Designing a minibinder for a Colwelliaceae FAD-binding oxidoreductase

The target is an FAD-binding oxidoreductase from Colwelliaceae.

Target sequence: MIVICITLWFFNFSLFDRNTLTPFISDGCSMFPDGTIKQKELWLNCCIQHDYEYWQGGTYQQKVASDQALKICVTDVGQPEIAALMMTGVSVGGTAYLPTKFRWGYGWPYPRLYGALSIEEQKKVKALQPLTLNNAID

Starting binder sequence: QSLLILKIILKIVRALARKFLKKVRKRLKKAKEKGADPEEIKKLEGQIEDMEDEIEDIEKLMEEADAAQ

All structures and binding effects described here are computed predictions, and none is a measurement.

Q: The binder's D53, on helix 2, rests against target Y60 and hydrogen-bonds to target Q61. What does lengthening it with D53E do?

A: The candidate ranks about the same, so the starting design stays. E53 makes the same contacts, which suggests that either acid can reach these partners.

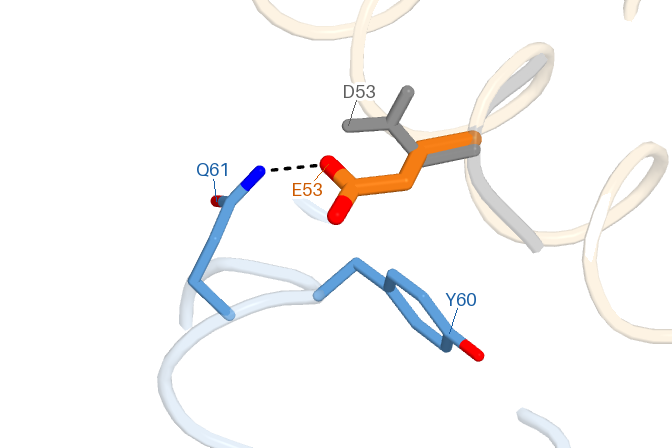
D53E is shown with target Y60 and Q61, with the old side chain gray, the new one orange and target residues blue. Throughout, dashed lines are the polar contacts of just the one model drawn; a bond that most other predictions lack is treated as absent in the text.

Q: On helix 2, Q47 grazes target L113 and Y114, while D57 lies against target Y60 and hydrogen-bonds to it. How does Q47D+D57E fare?

A: It ranks far worse and is dropped. The model cannot place the binder reliably, so there are no contacts to show which substitution is responsible.

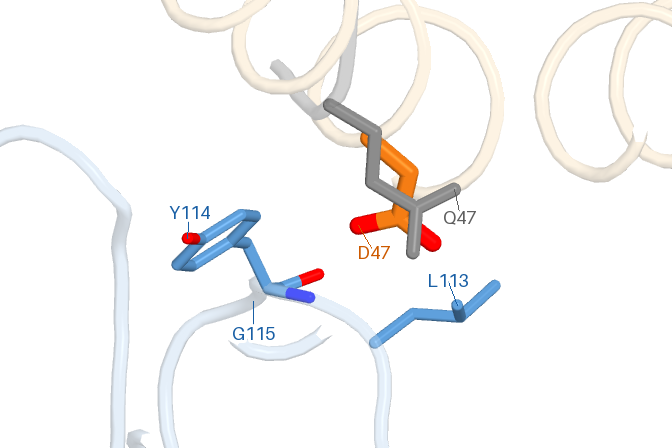
Q47D is shown with target L113, Y114 and G115.

Q: The binder's L6 and I9, on helix 1, only brush target V92. What happens with L6Y+I9L?

A: Predicted affinity rises, and this becomes the best design so far. Y6 sits against target T88 and V92, and L9 also settles on V92. Fuller burial of that nonpolar valine probably helps, though neither substitution can be credited alone.

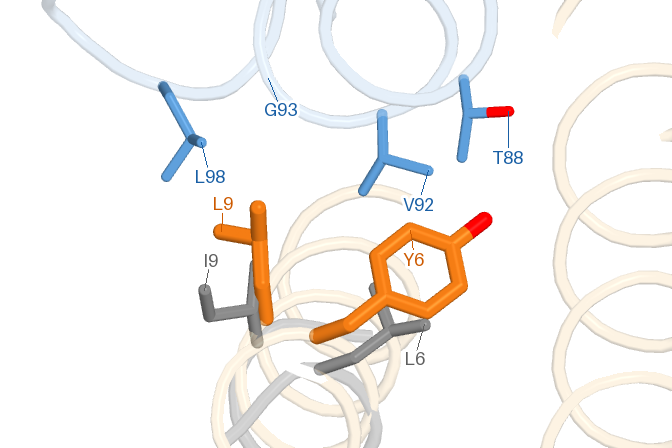
L6Y+I9L is shown with target T88, V92, G93 and L98.

Q: The binder's D50 touches target T59, Y60 and Y114. Its neighbours D53 and D57 also meet Y60, the latter with a hydrogen bond. What comes of D50Y+D53N+D57E?

A: The candidate is far less likely to bind, by the model, and is set aside. No dependable bound structure emerges to explain why. D57E has now appeared twice with this result, but always alongside other changes.

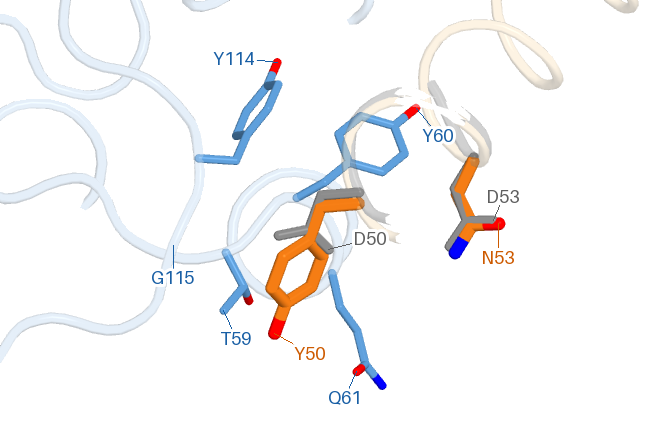
D50Y+D53N, laid onto the earlier design's pose, is shown with target T59, Y60, Q61, Y114 and G115.

Q: The ring of F20, on helix 1, contacts target Y97, P111 and L113. How does the flexible side chain of F20M compare?

A: It ranks worse, so F20 stays. M20 reaches target Y97 and L113 but loses P111. A broad aromatic ring seems to cover this hydrophobic patch better than a slender chain.

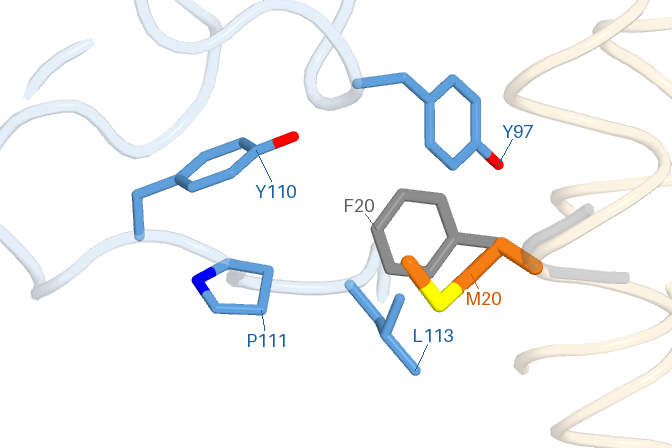
F20M is shown with target Y97, Y110, P111 and L113.

Q: In the binder, Y6 contacts target T88 and V92, A17 meets target Y97, and D50 meets target T59, Y60 and Y114. What does Y6F+A17T+D50G do?

A: It ranks better, and all three substitutions carry forward. F6 and T17 keep their predecessors' partners, while G50 hardly reaches target Y60 and Y114. Binder Q47 gains contact with target L113 as binder M51 loses it, and binder E54 loses both packing and a hydrogen bond with target Y97.

These contacts do not readily explain the gain. Removing an aspartate may spare the cost of partly burying a charge, but the three effects cannot be separated.

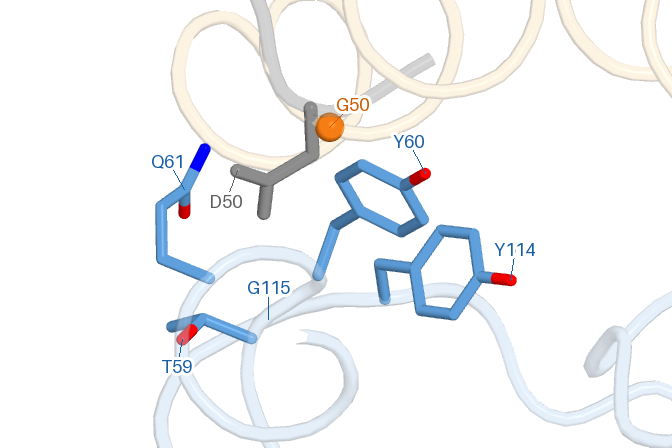
D50G is shown with target T59, Y60, Q61, Y114 and G115.

Q: M51, on helix 2, still leans on target Y97. What follows from trimming it with M51A?

A: The model finds this candidate more likely to bind, making it the best design so far. A51 only skims target Y97 and Y114, but binder E54 regains its packing against Y97. The small, helix-friendly alanine may leave its neighbour room to settle.

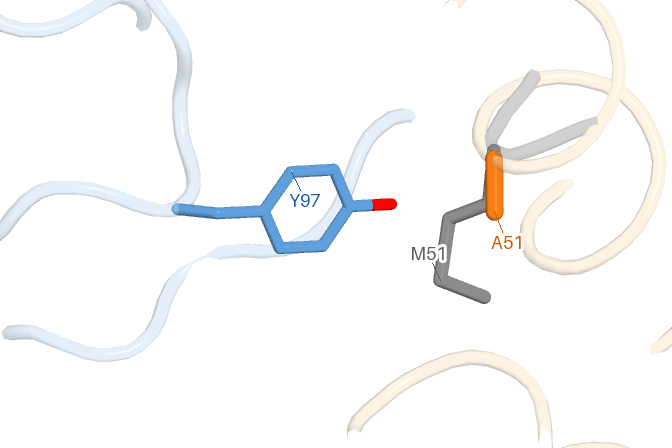
M51A is shown with target Y97.

Q: Binder L16 contacts target Y97 and L98. Binder E54 lies among target Y60, Y97 and Y114 and hydrogen-bonds to T95 and Y114. How does L16I+E54Y fare?

A: Predicted affinity falls sharply, and neither substitution is kept. I16 loses target L98. Y54 contacts target Y60, T95 and Y97 and keeps the T95 bond but loses Y114, while binder V13 parts from T95. A bulky ring may fit poorly among the target's tyrosines, although L16I could share the blame.

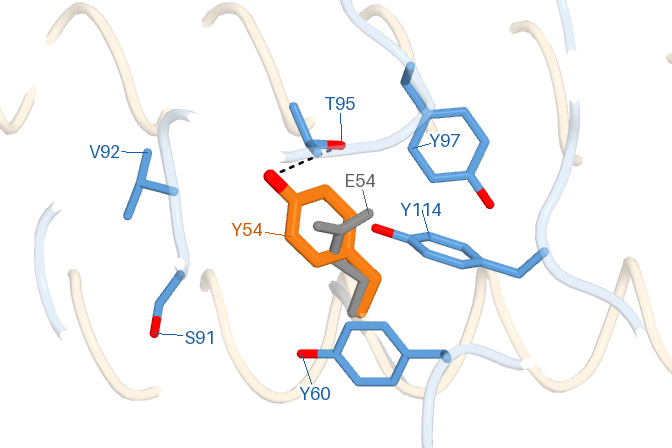
E54Y is shown with target Y60, S91, V92, T95, Y97 and Y114.

Q: L10, on helix 1, rests on target V92, and E49, on helix 2, scarcely meets target Q61. What is the effect of L10M+E49R?

A: The ranking hardly moves, and the best design so far stands. M10 still covers V92, and R49 has no lasting target contact. Position 49 probably lies too far out for the charge reversal to matter much.

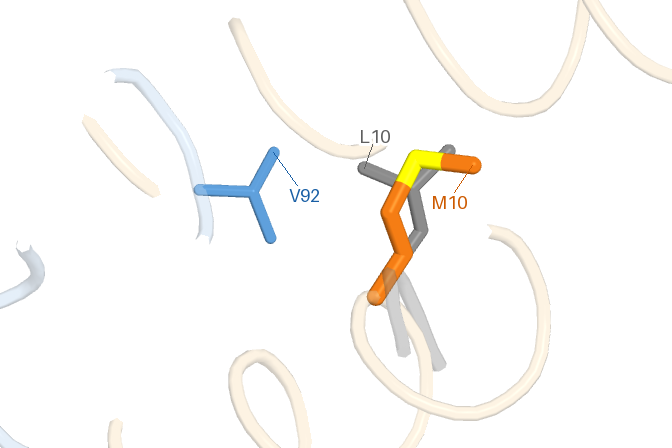
L10M is shown with target V92.

Q: V24, on helix 1, grazes target L113, while binder E54 sits among the target's tyrosines, hydrogen-bonded to T95 and Y114. What happens with V24A+E54M?

A: Predicted affinity is about unchanged, and the pair is not adopted. A24 has no stable contact. M54 gives up the hydrogen bonds but fits against target Y60, T95, Y97 and Y114, and binder V13 trades target L98 for V92. Packing by a flexible chain of similar length may make up for the lost bonds.

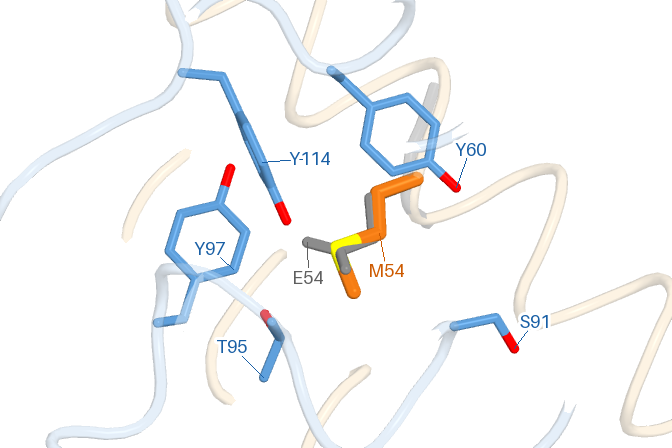
E54M is shown with target Y60, S91, T95, Y97 and Y114.

Q: Binder F20 covers target Y97, P111 and L113, binder A51 skims target Y97 and Y114, and binder E54 bonds to target T95 and Y114. What does F20R+A51L+E54W bring?

A: The candidate ranks far worse and is discarded, with no trustworthy placement on the target. Charge on a hydrophobic patch and crowding near the tyrosines are both plausible causes, but neither is isolated.

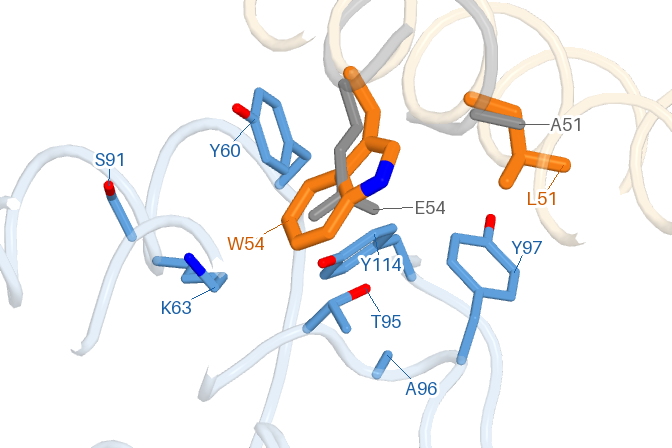
A51L+E54W, laid onto the earlier design's pose, is shown with target Y60, K63, S91, T95, A96, Y97 and Y114.

Q: V13, on helix 1, nestles against target T95 and L98, and binder D53 touches target Y60 and hydrogen-bonds to Q61. How does V13Y+D53M compare?

A: By the model, it is much less likely to bind, so it is left behind. Y13 contacts target V92 and L98 but not T95, and binder L9 loses V92. M53 touches Y60 and Q61 without the hydrogen bond. The large ring may displace L9, and the missing bond may add to the cost.

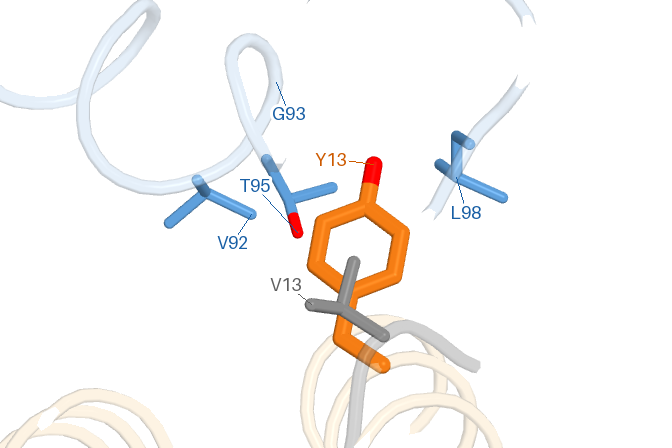
V13Y is shown with target V92, G93, T95 and L98.

Q: L16, on helix 1, lies against target Y97 and L98. What does the polar substitution L16Q do?

A: It ranks about level, and L16 is retained. Q16 keeps both contacts and adds hydrogen bonds to target Y110 and the backbone of target Y97. These bonds may only repay the cost of taking an amide out of water.

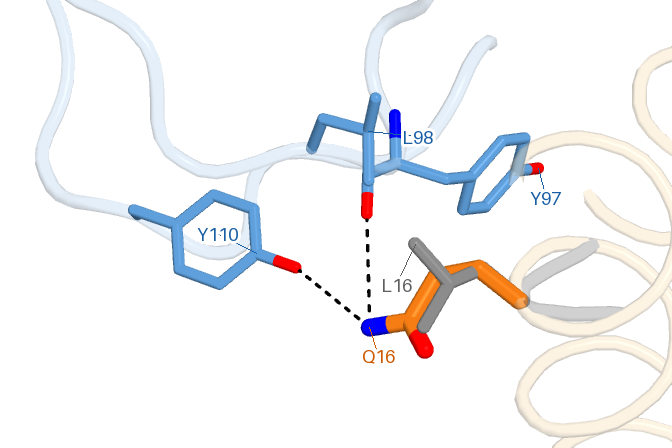
L16Q is shown with target Y97, L98 and Y110.

Q: Binder F20 spans target Y97, P111 and L113. Binder D53 hydrogen-bonds to target Q61, and binder E54 to target T95 and Y114. What results from F20I+D53P+E54D?

A: Predicted affinity falls steeply, and the candidate is dropped. I20 keeps only target Y97, and P53 only Y60. D54 retains both hydrogen bonds but loses Y60 and Y97. The binder's Q47 backbone gains bonds to target Y97 and the Y114 backbone, and binder A51 meets Y97, but binder F6 and L9 lose their hold on the target helix. Proline may distort helix 2 and shift the binder, though the smaller side chains at 20 and 54 could also contribute.

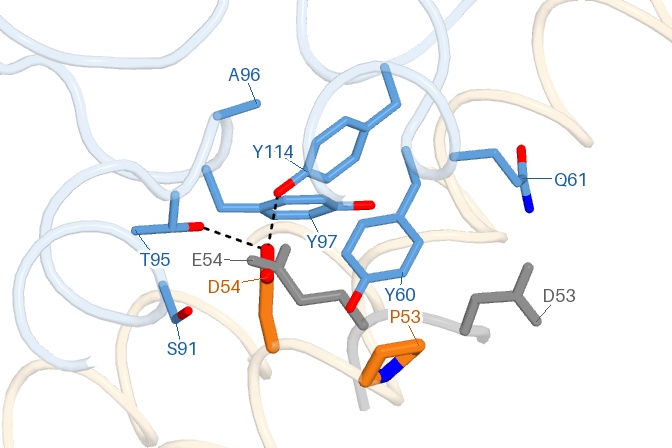
D53P+E54D is shown with target Y60, Q61, S91, T95, A96, Y97 and Y114.

Q: In the binder, I12 brushes target L98, V13 rests on target T95 and L98, and E49 grazes target Q61. How does I12W+V13Y+E49V fare?

A: It ranks far worse, and nothing carries forward. Neither W12 nor V49 holds a target contact. Y13 meets target V92 and T95 but loses L98, and binder L9 again comes off V92. That repeated loss suggests tyrosine is too large at 13, although V13Y is not tested alone.

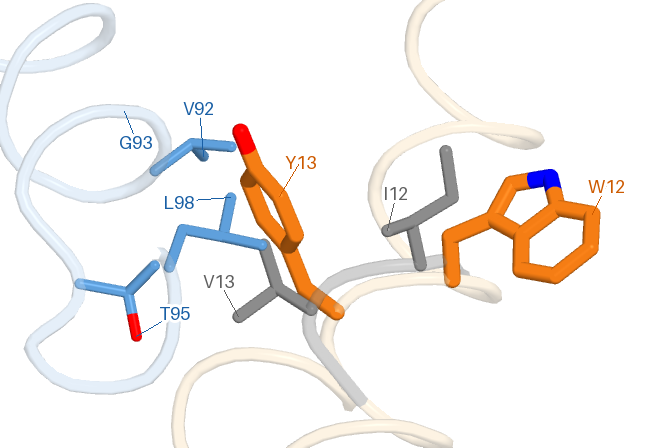
I12W+V13Y is shown with target V92, G93, T95 and L98.

Q: A51, on helix 2, makes only glancing contact with target Y97 and Y114. What does A51P do?

A: Binding becomes far less likely, by the model, so A51 stays. P51 touches the same residues just as lightly, but binder E54 loses its packing on target Y97. Proline lacks the backbone NH that a helix uses for hydrogen bonding, so it probably disturbs the segment that positions E54.

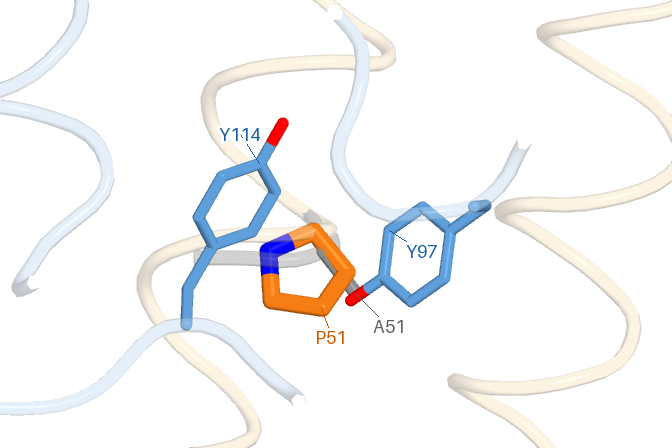
A51P is shown with target Y97 and Y114.

Q: Binder D57 lies against target Y60 and hydrogen-bonds to it. What happens with the nonpolar substitution D57L?

A: Predicted affinity falls, and D57 is kept. L57 loses the bond and only brushes target Y60 and S91. This spot appears to suit a short hydrogen-bond acceptor.

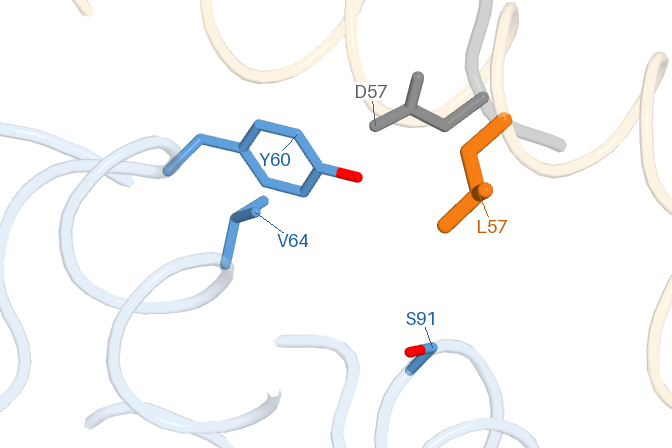
D57L is shown with target Y60, V64 and S91.

The best design overall carries L6F+I9L+A17T+D50G+M51A. It ranks far better than the start, and its interface is predicted with confidence.

Final binder sequence: QSLLIFKILLKIVRALTRKFLKKVRKRLKKAKEKGADPEEIKKLEGQIEGAEDEIEDIEKLMEEADAAQ

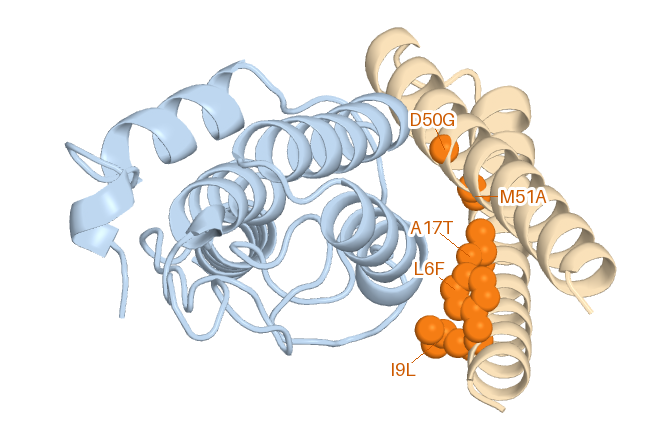
The final complex is shown with the target pale blue, the binder pale orange and side chains that differ from the start as orange spheres.

On helix 1, the predictions favor a largely nonpolar face. Binder F6, L9 and L10 gather around target V92, a compact V13 meets target T95 and L98, and binder L16 and T17 lie on target Y97. Glutamine also serves at 16. At 20, an aromatic ring spanning target Y97, P111 and L113 is preferred to methionine.

On helix 2, they favor small residues at 50 and 51, with direct evidence only for A51, while Q47 rests on target L113. Position 53 takes either acid to bond with target Q61, and 57 suits aspartate bonded to target Y60. Position 54 appears to want a long, flexible side chain, glutamate or methionine, among target Y60, Y97 and Y114.

The predictions argue against proline within helix 2 and leucine at 57. Less certainly, because these substitutions come only in combinations, they also disfavor large rings at 13 or 54 and glutamate at 57.